# An antibody Fv against a bacterial Ig-like domain

Our target was a bacterial Ig-like domain-containing protein from a Pseudonocardiales bacterium, and the sequence used may represent a single domain of it. The site was made mostly of loops, with a small contribution from strands. All structures and outcomes here were predicted by computation, and none was measured in an experiment.

The target sequence: MIQVPLPFGLGGFAISVANVSPTNAAGTVQFKDNGTNIDGPVRVFGGVAVGPFTTLRAGQHSVTAVFTPSDPTKFKSSTSNTVTFRF

The starting antibody Fv: VH: EVQLVESGGDLVKPGGSLKLSCAASGFTFDDKVMSWVRQTPDKRLEWVATIYGDGSSTYYPDTVKGRFTISRDNAKNTLYLQMSSLKSEDTAMYYCTRGSGYRAVRGSSFYYWGQGTSVTVSS VL: NIMMTQSPSSLAVSAGEKVTMNCKSSQSLKLFGGLMNALAWYQQKPGQSPKLLIYWASIQFSGVPDRFTGSGSGTDFTLTISSVQTEDLAVYYCHQSLRVNRPTFGGGTKLEIK

A model of the two together, with the target as the first chain:
Amino acid sequence: MIQVPLPFGLGGFAISVANVSPTNAAGTVQFKDNGTNIDGPVRVFGGVAVGPFTTLRAGQHSVTAVFTPSDPTKFKSSTSNTVTFRF
Amino acid sequence: EVQLVESGGDLVKPGGSLKLSCAASGFTFDDKVMSWVRQTPDKRLEWVATIYGDGSSTYYPDTVKGRFTISRDNAKNTLYLQMSSLKSEDTAMYYCTRGSGYRAVRGSSFYYWGQGTSVTVSS
Amino acid sequence: NIMMTQSPSSLAVSAGEKVTMNCKSSQSLKLFGGLMNALAWYQQKPGQSPKLLIYWASIQFSGVPDRFTGSGSGTDFTLTISSVQTEDLAVYYCHQSLRVNRPTFGGGTKLEIK
């Protein structure tokens, strides 16, 4: 299972985080903005993936994340909730 | 997958002009800040130019300001570098690079690099 | 401009060994009250273009093997390869992005495998 909270801003960047359960599920997370990959997938550490630091255009954004397990025989891939916000 | 393919490098005489191109694919081009970075024969890397995703802002170091112009055609997914008044110290491999978002801010890095195109300025 | 000094200029190690290499900046690279450092590491294998390894001093870019780690703060930074593999033969560059219009690179550290 993967969930994303509301992204936070820092110095003009928007920063997304994903929480993956169970916390021992190894793999990568692909963050998306309005259905488009932000950058490449990032590694999960201790059930948390910190998304790419990215600068977003002003307007409405819908962020999702896709978890891909390192061992698909032990864990299933999954898609997060959607977080919608205005930047 | 992100692909950046540079072209247009050549041998030119001092004072000459040259226009480099970079064909981009695998991402939403107009959403991404683009830059040129060059590698001189002594293998040192030097930032050359940056342009925002919509083309609204451009930045240059003093070493090339007034001689180089970065531009983009978002309909053709192509980045350009127009070089004029070329000097021998402009001899380098020129790389097209993509950033993380539509603009450069403090802390921005060069996320993806093309293969480079070679420019030699020699008498 | 911020000067970036890398050391050593070159080194040779055996496969499986741990490698550290250093990058020093002439000014602090701290941002956001010291929370982040505007420092990146790139790998350039022979005949290839540079590739981003580490950004924000310690965050691995997508696709980077676990053996590559970055550390340091302020003016002193380290790239560590925990167990060097033969494909790690490359020049490694550090890069500062403290200001938008003034990024600079270090001179590189050449890593050779015995």

Numbering runs sequentially along each chain, without an antibody numbering scheme, and binder residues are marked heavy or light.

Let's begin with the starting model. Target L10, F13 and F53 offered hydrophobic surface, met largely by the light chain. Heavy CDR-H3 made hydrogen bonds along target F53, T54 and T55. Around them, target D39, R43 and R57 formed salt bridges with heavy R98, light D66 and heavy D31, respectively. Each candidate was made from the best design so far and compared with it.

## Heavy D31L

We start in CDR-H1 with heavy D31L, which was disfavored by the calculation. The aspartate had formed a salt bridge with target R57, whereas leucine only grazed that residue. Packing was also lost elsewhere, at heavy Y102, light S62 and light D66. The likeliest reading is that a hydrocarbon side chain could not replace a negative charge facing an arginine.

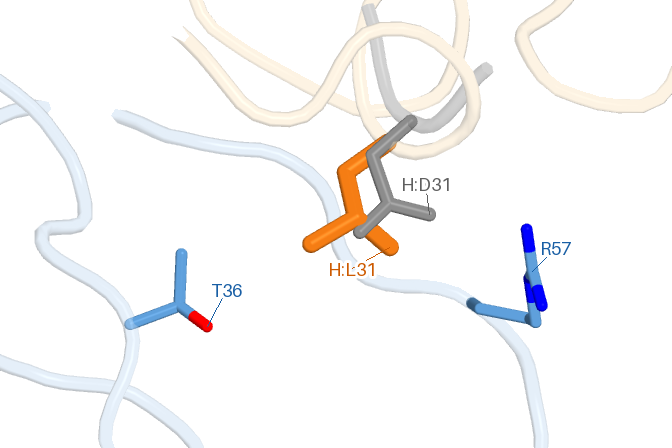
Heavy D31L is shown with the old side chain in gray, the new one in orange, and target T36 and R57 in blue. In every panel, a dashed line is a polar contact in that particular model; the discussion ignores those that don't recur across predictions.

## Heavy Y102N

Heavy Y102N, in CDR-H3, left predicted stability about the same and was not kept. Tyrosine had rested against target T55, L56 and R57 while its backbone hydrogen-bonded to T55. Asparagine gave up the packing but bonded to target T55 through both backbone and side chain. Its new polar contact may have offset the loss of the ring.

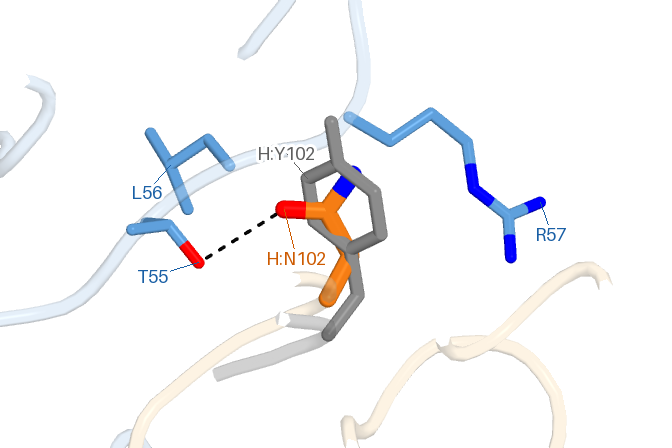
Heavy Y102N appears beside target T55, L56 and R57.

## Heavy R98L

The calculation strongly disfavored heavy R98L, at the base of CDR-H3. Arginine had paired with target D39, and with leucine the complex could no longer be modelled reliably. We therefore have no new contacts to inspect, but removing the positive partner of that carboxylate is a plausible cause.

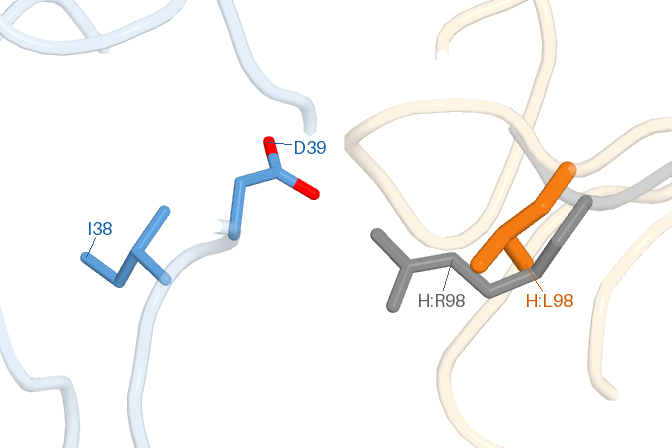
Heavy R98L is drawn with target I38 and D39.

## Heavy G107D

Heavy G107D was predicted to destabilize the complex greatly. This CDR-H3 glycine had only brushed target F13, yet the aspartate candidate had no dependable placement on the target. So faint a contact does not explain the result. Perhaps the loop needed glycine's backbone freedom, or a charge was unwelcome near aromatic surface.

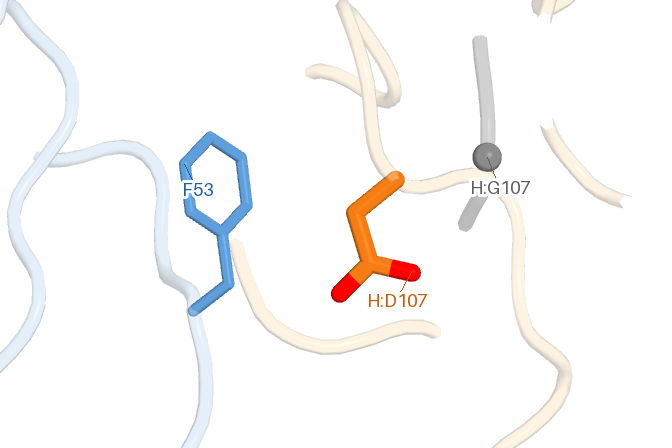
Heavy G107D is shown near target F53.

## Heavy R106Y

One residue earlier in the loop, heavy R106Y was strongly disfavored by the calculation. Arginine had made just a glancing contact with target F13, and with tyrosine the binding arrangement became uncertain. Direct contacts again offer little explanation, though an effect on the loop's shape or charge is possible.

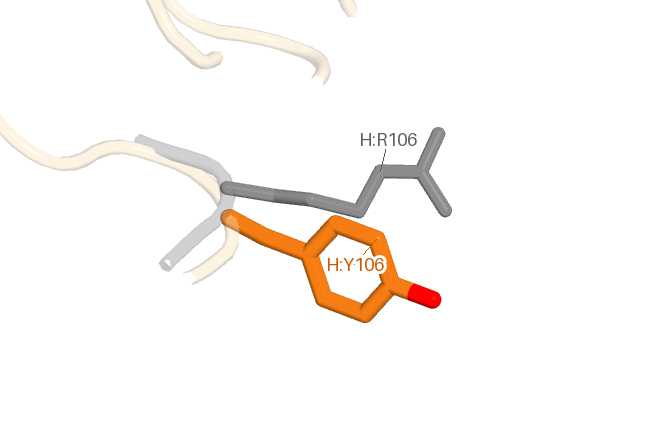
Heavy R106Y is shown with no target residue close enough to be drawn.

## Light L35F

Now we cross to CDR-L1, where light L35F was predicted to destabilize the complex. Leucine had sat at the very edge of contact with target L10, and the phenylalanine candidate gave no trustworthy docked structure. Both side chains are hydrophobic, so the difficulty may have been the rigid, bulkier ring.

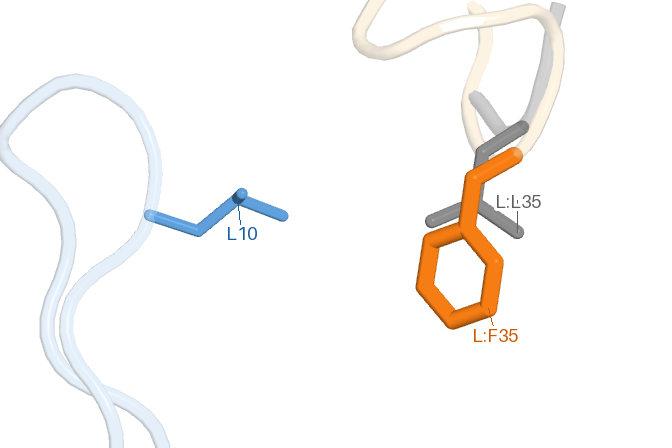
Light L35F appears next to target L10.

## Light L35M

At the same position, light L35M was neither favored nor disfavored by the calculation. Leucine's marginal contact with target L10 gave way to a methionine with no consistent target contact. That suggests the position contributed little directly, and could accommodate a flexible chain more easily than a ring. Leucine stayed.

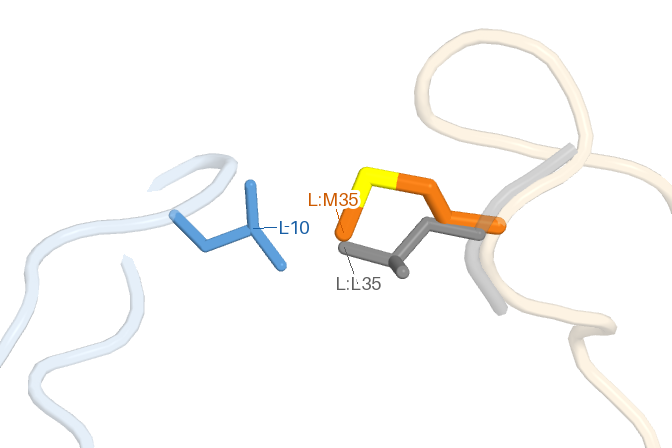
Light L35M is drawn with target L10.

## Heavy S108W

Back in CDR-H3, heavy S108W made essentially no difference to predicted stability. Serine had skimmed target F13, and the much larger tryptophan did no more. Meanwhile, heavy Y102 lost its packing against target T55. The ring was apparently tolerated without finding a useful surface, and the starting Fv remained the best design so far.

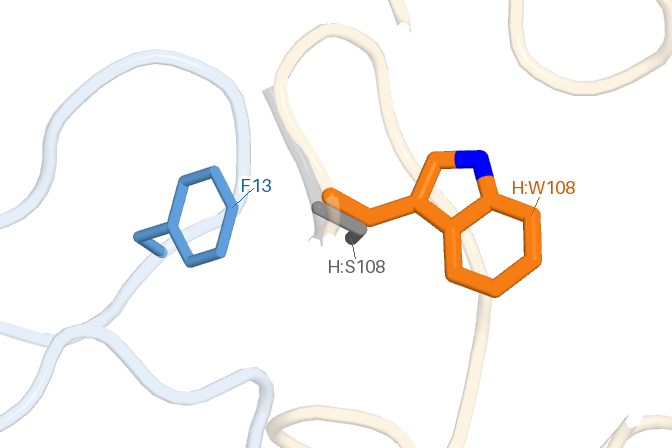
Heavy S108W is shown beside target F13.

## Heavy S100R

Heavy S100R was predicted to destabilize the complex severely. This CDR-H3 serine had hydrogen-bonded to the backbone of target F53, while its own backbone bonded to target T54. With arginine, no reliable arrangement emerged. A short hydroxyl side chain reaching the target's backbone implies close quarters, which probably left too little room for a long, charged replacement.

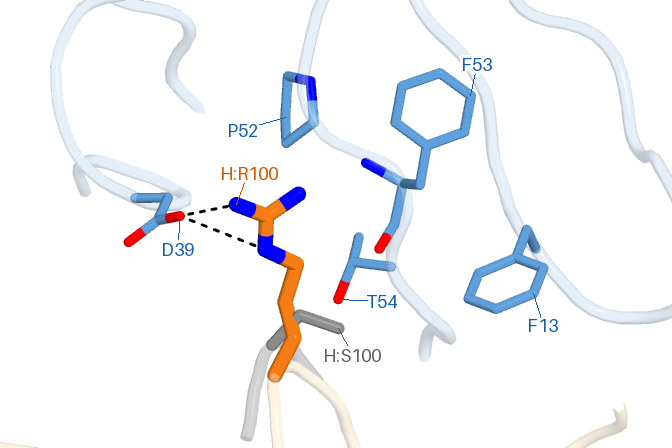
Heavy S100R appears among target F13, D39, P52, F53 and T54.

## Light S62W

In CDR-L2, light S62W was strongly favored by the calculation, and this candidate became the best design so far. Serine had touched target G40 and hydrogen-bonded to the backbone of target P41. Tryptophan gave up that bond and lay across target D39, G40 and P41. Glycine leaves the backbone exposed and proline offers a nonpolar ring, so this stretch plausibly suited a broad aromatic face.

Notice that the heavy chain responded too. Heavy Y112 gained a hydrogen bond and packing with target D39. Heavy Y102 lost packing against target T55 and L56, and heavy R103 against target T55. Some of the predicted benefit may have come from this wider adjustment.

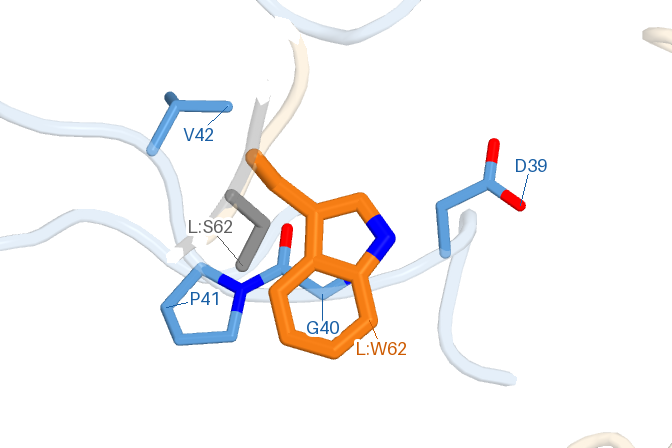
Light S62W is drawn with target D39, G40, P41 and V42.

## Heavy Y102K

With light W62 carried forward, heavy Y102K was strongly disfavored by the calculation. Tyrosine had still leaned against target R57 and kept its backbone hydrogen bonds to target T55. The lysine candidate could not be positioned with confidence. One reasonable inference is that its positive charge was poorly placed beside the target's arginine.

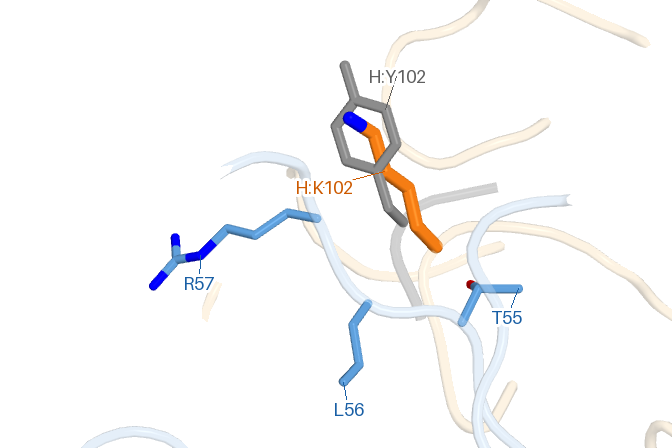
Heavy Y102K is shown alongside target T55, L56 and R57.

## Heavy Y102W

Heavy Y102W was predicted to destabilize the complex by a large margin. Where tyrosine had packed against target R57, tryptophan covered target T55, L56 and R57 and hydrogen-bonded to the L56 backbone. Its backbone still bonded to target T55, but the backbone-to-backbone bond was gone.

Elsewhere, heavy S100 and V105 gained contact with target F53, and light W56 with target I15. However, heavy V105 left target F13, and light F32 left target L10 and G11. The larger ring seems to have bought local contact by disturbing the wider interface.

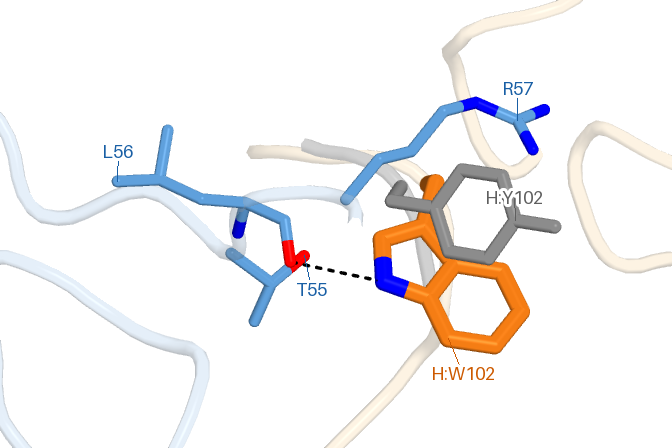
Heavy Y102W appears with target T55, L56 and R57.

## Heavy Y112H

At the end of CDR-H3, the calculation strongly disfavored heavy Y112H. Tyrosine had both hydrogen-bonded to target D39 and pressed against it. Histidine preserved a hydrogen bond but lost the packing. This suggests that a polar partner alone was insufficient, and that tyrosine's size and reach mattered as well.

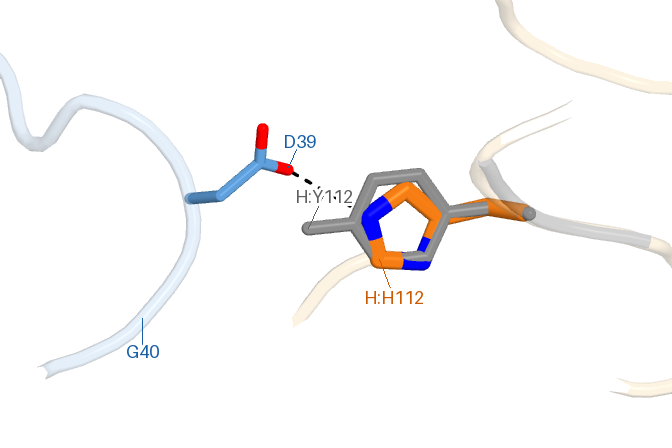
Heavy Y112H is drawn near target D39 and G40.

## Heavy Y111D

Next door, heavy Y111D was predicted to destabilize the complex sharply. Tyrosine had made a hydrogen bond to the backbone of target F53, and the aspartate candidate yielded no credible binding geometry. Aspartate was probably too short to make that bond, and it may also have been repelled by nearby target D39.

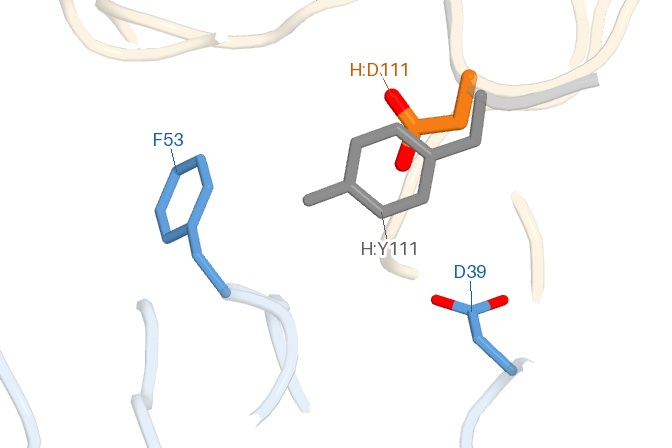
Heavy Y111D is shown with target D39 and F53.

## Heavy Y112I

Heavy Y112I was strongly disfavored by the calculation. In place of tyrosine's hydrogen bond and packing with target D39, isoleucine made no lasting contact with the target. A shorter, branched hydrocarbon apparently had neither the reach nor the polarity that this position called for.

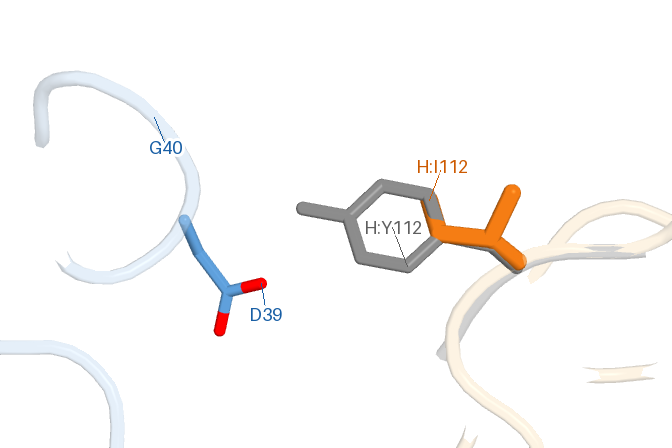
Heavy Y112I appears beside target D39 and G40.

## Light W56M

Returning to CDR-L2, we come to light W56M, which was predicted to stabilize the complex and joined light S62W in the best design so far. Tryptophan had nestled against target F13 and F53, and methionine touched the same residues. The contacts alone therefore do not explain the gain. A flexible, sulfur-containing chain may simply have fitted those rings more comfortably than a rigid indole.

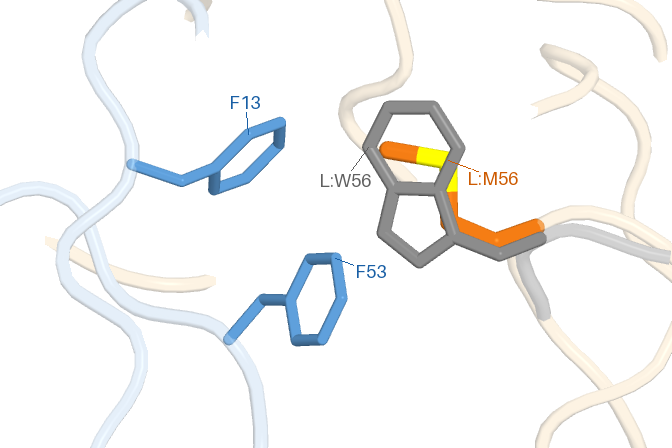
Light W56M is drawn with target F13 and F53.

## Heavy Y112H

With light M56 now present, heavy Y112H was disfavored by the calculation, though less severely than before. Histidine again kept a hydrogen bond to target D39 without tyrosine's packing, and tyrosine was retained. Seeing the same pattern in both backgrounds supports the inference that the packing mattered.

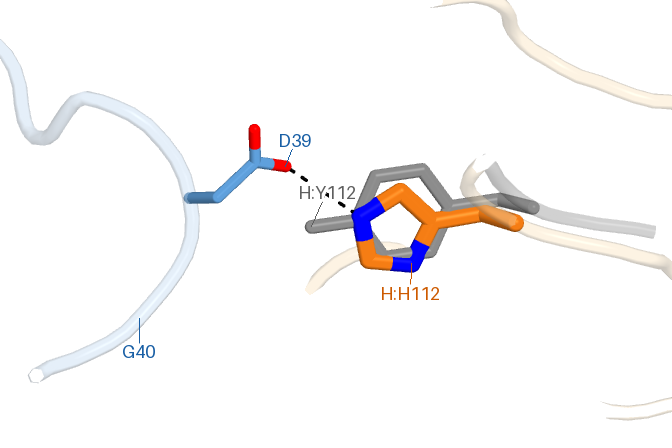
Heavy Y112H is shown next to target D39 and G40.

## The resulting design and its interface

The best design overall carried the mutations light S62W and light W56M, with the heavy chain unchanged. The calculation strongly favored it over the starting Fv, and its interface was modelled with confidence.

Its sequence: VH: EVQLVESGGDLVKPGGSLKLSCAASGFTFDDKVMSWVRQTPDKRLEWVATIYGDGSSTYYPDTVKGRFTISRDNAKNTLYLQMSSLKSEDTAMYYCTRGSGYRAVRGSSFYYWGQGTSVTVSS VL: NIMMTQSPSSLAVSAGEKVTMNCKSSQSLKLFGGLMNALAWYQQKPGQSPKLLIYMASIQFWGVPDRFTGSGSGTDFTLTISSVQTEDLAVYYCHQSLRVNRPTFGGGTKLEIK

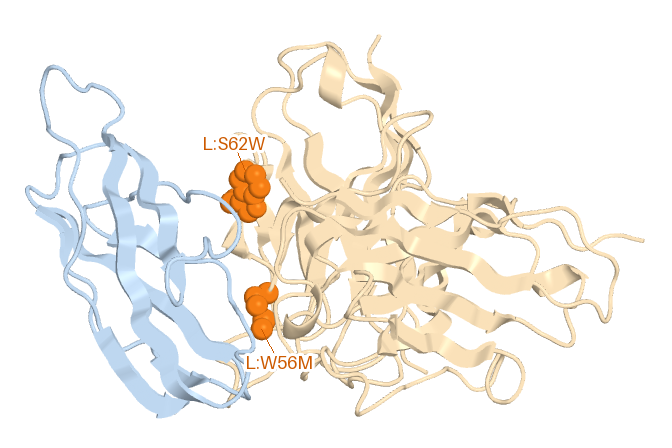
The whole final complex is shown with the target in pale blue, the binder in pale orange, and the side chains changed by light S62W and W56M as orange spheres.

So what did this target want from a binder? The predictions favored a broad aromatic side chain at light 62, over target D39, G40 and P41, and methionine over tryptophan at light 56, against target F13 and F53. Light F32, M36, Y55 and I59, with heavy V105, completed the hydrophobic cover, although those positions were never varied.

The predictions also favored complementary charges, with heavy D31 facing target R57 and heavy R98 facing target D39. Light D66 made a similar, untested pairing with target R43. In CDR-H3, they favored keeping small residues at heavy 100 and 107, arginine at heavy 106, and tyrosines at heavy 111 and 112 to reach the target F53 backbone and D39. Heavy 102 held target T55 through its backbone, and tyrosine suited it, with asparagine comparable in the starting background.

By these predictions, the things to avoid were trading salt bridges for leucine, putting charged side chains at the small CDR-H3 positions, shortening heavy Y111 or Y112, and placing lysine or tryptophan at heavy 102. Added aromatic bulk brought no predicted gain at light 35 or at heavy 102, 106 or 108. Among the positions tried, it was favored only at light 62, over the target's glycine and proline.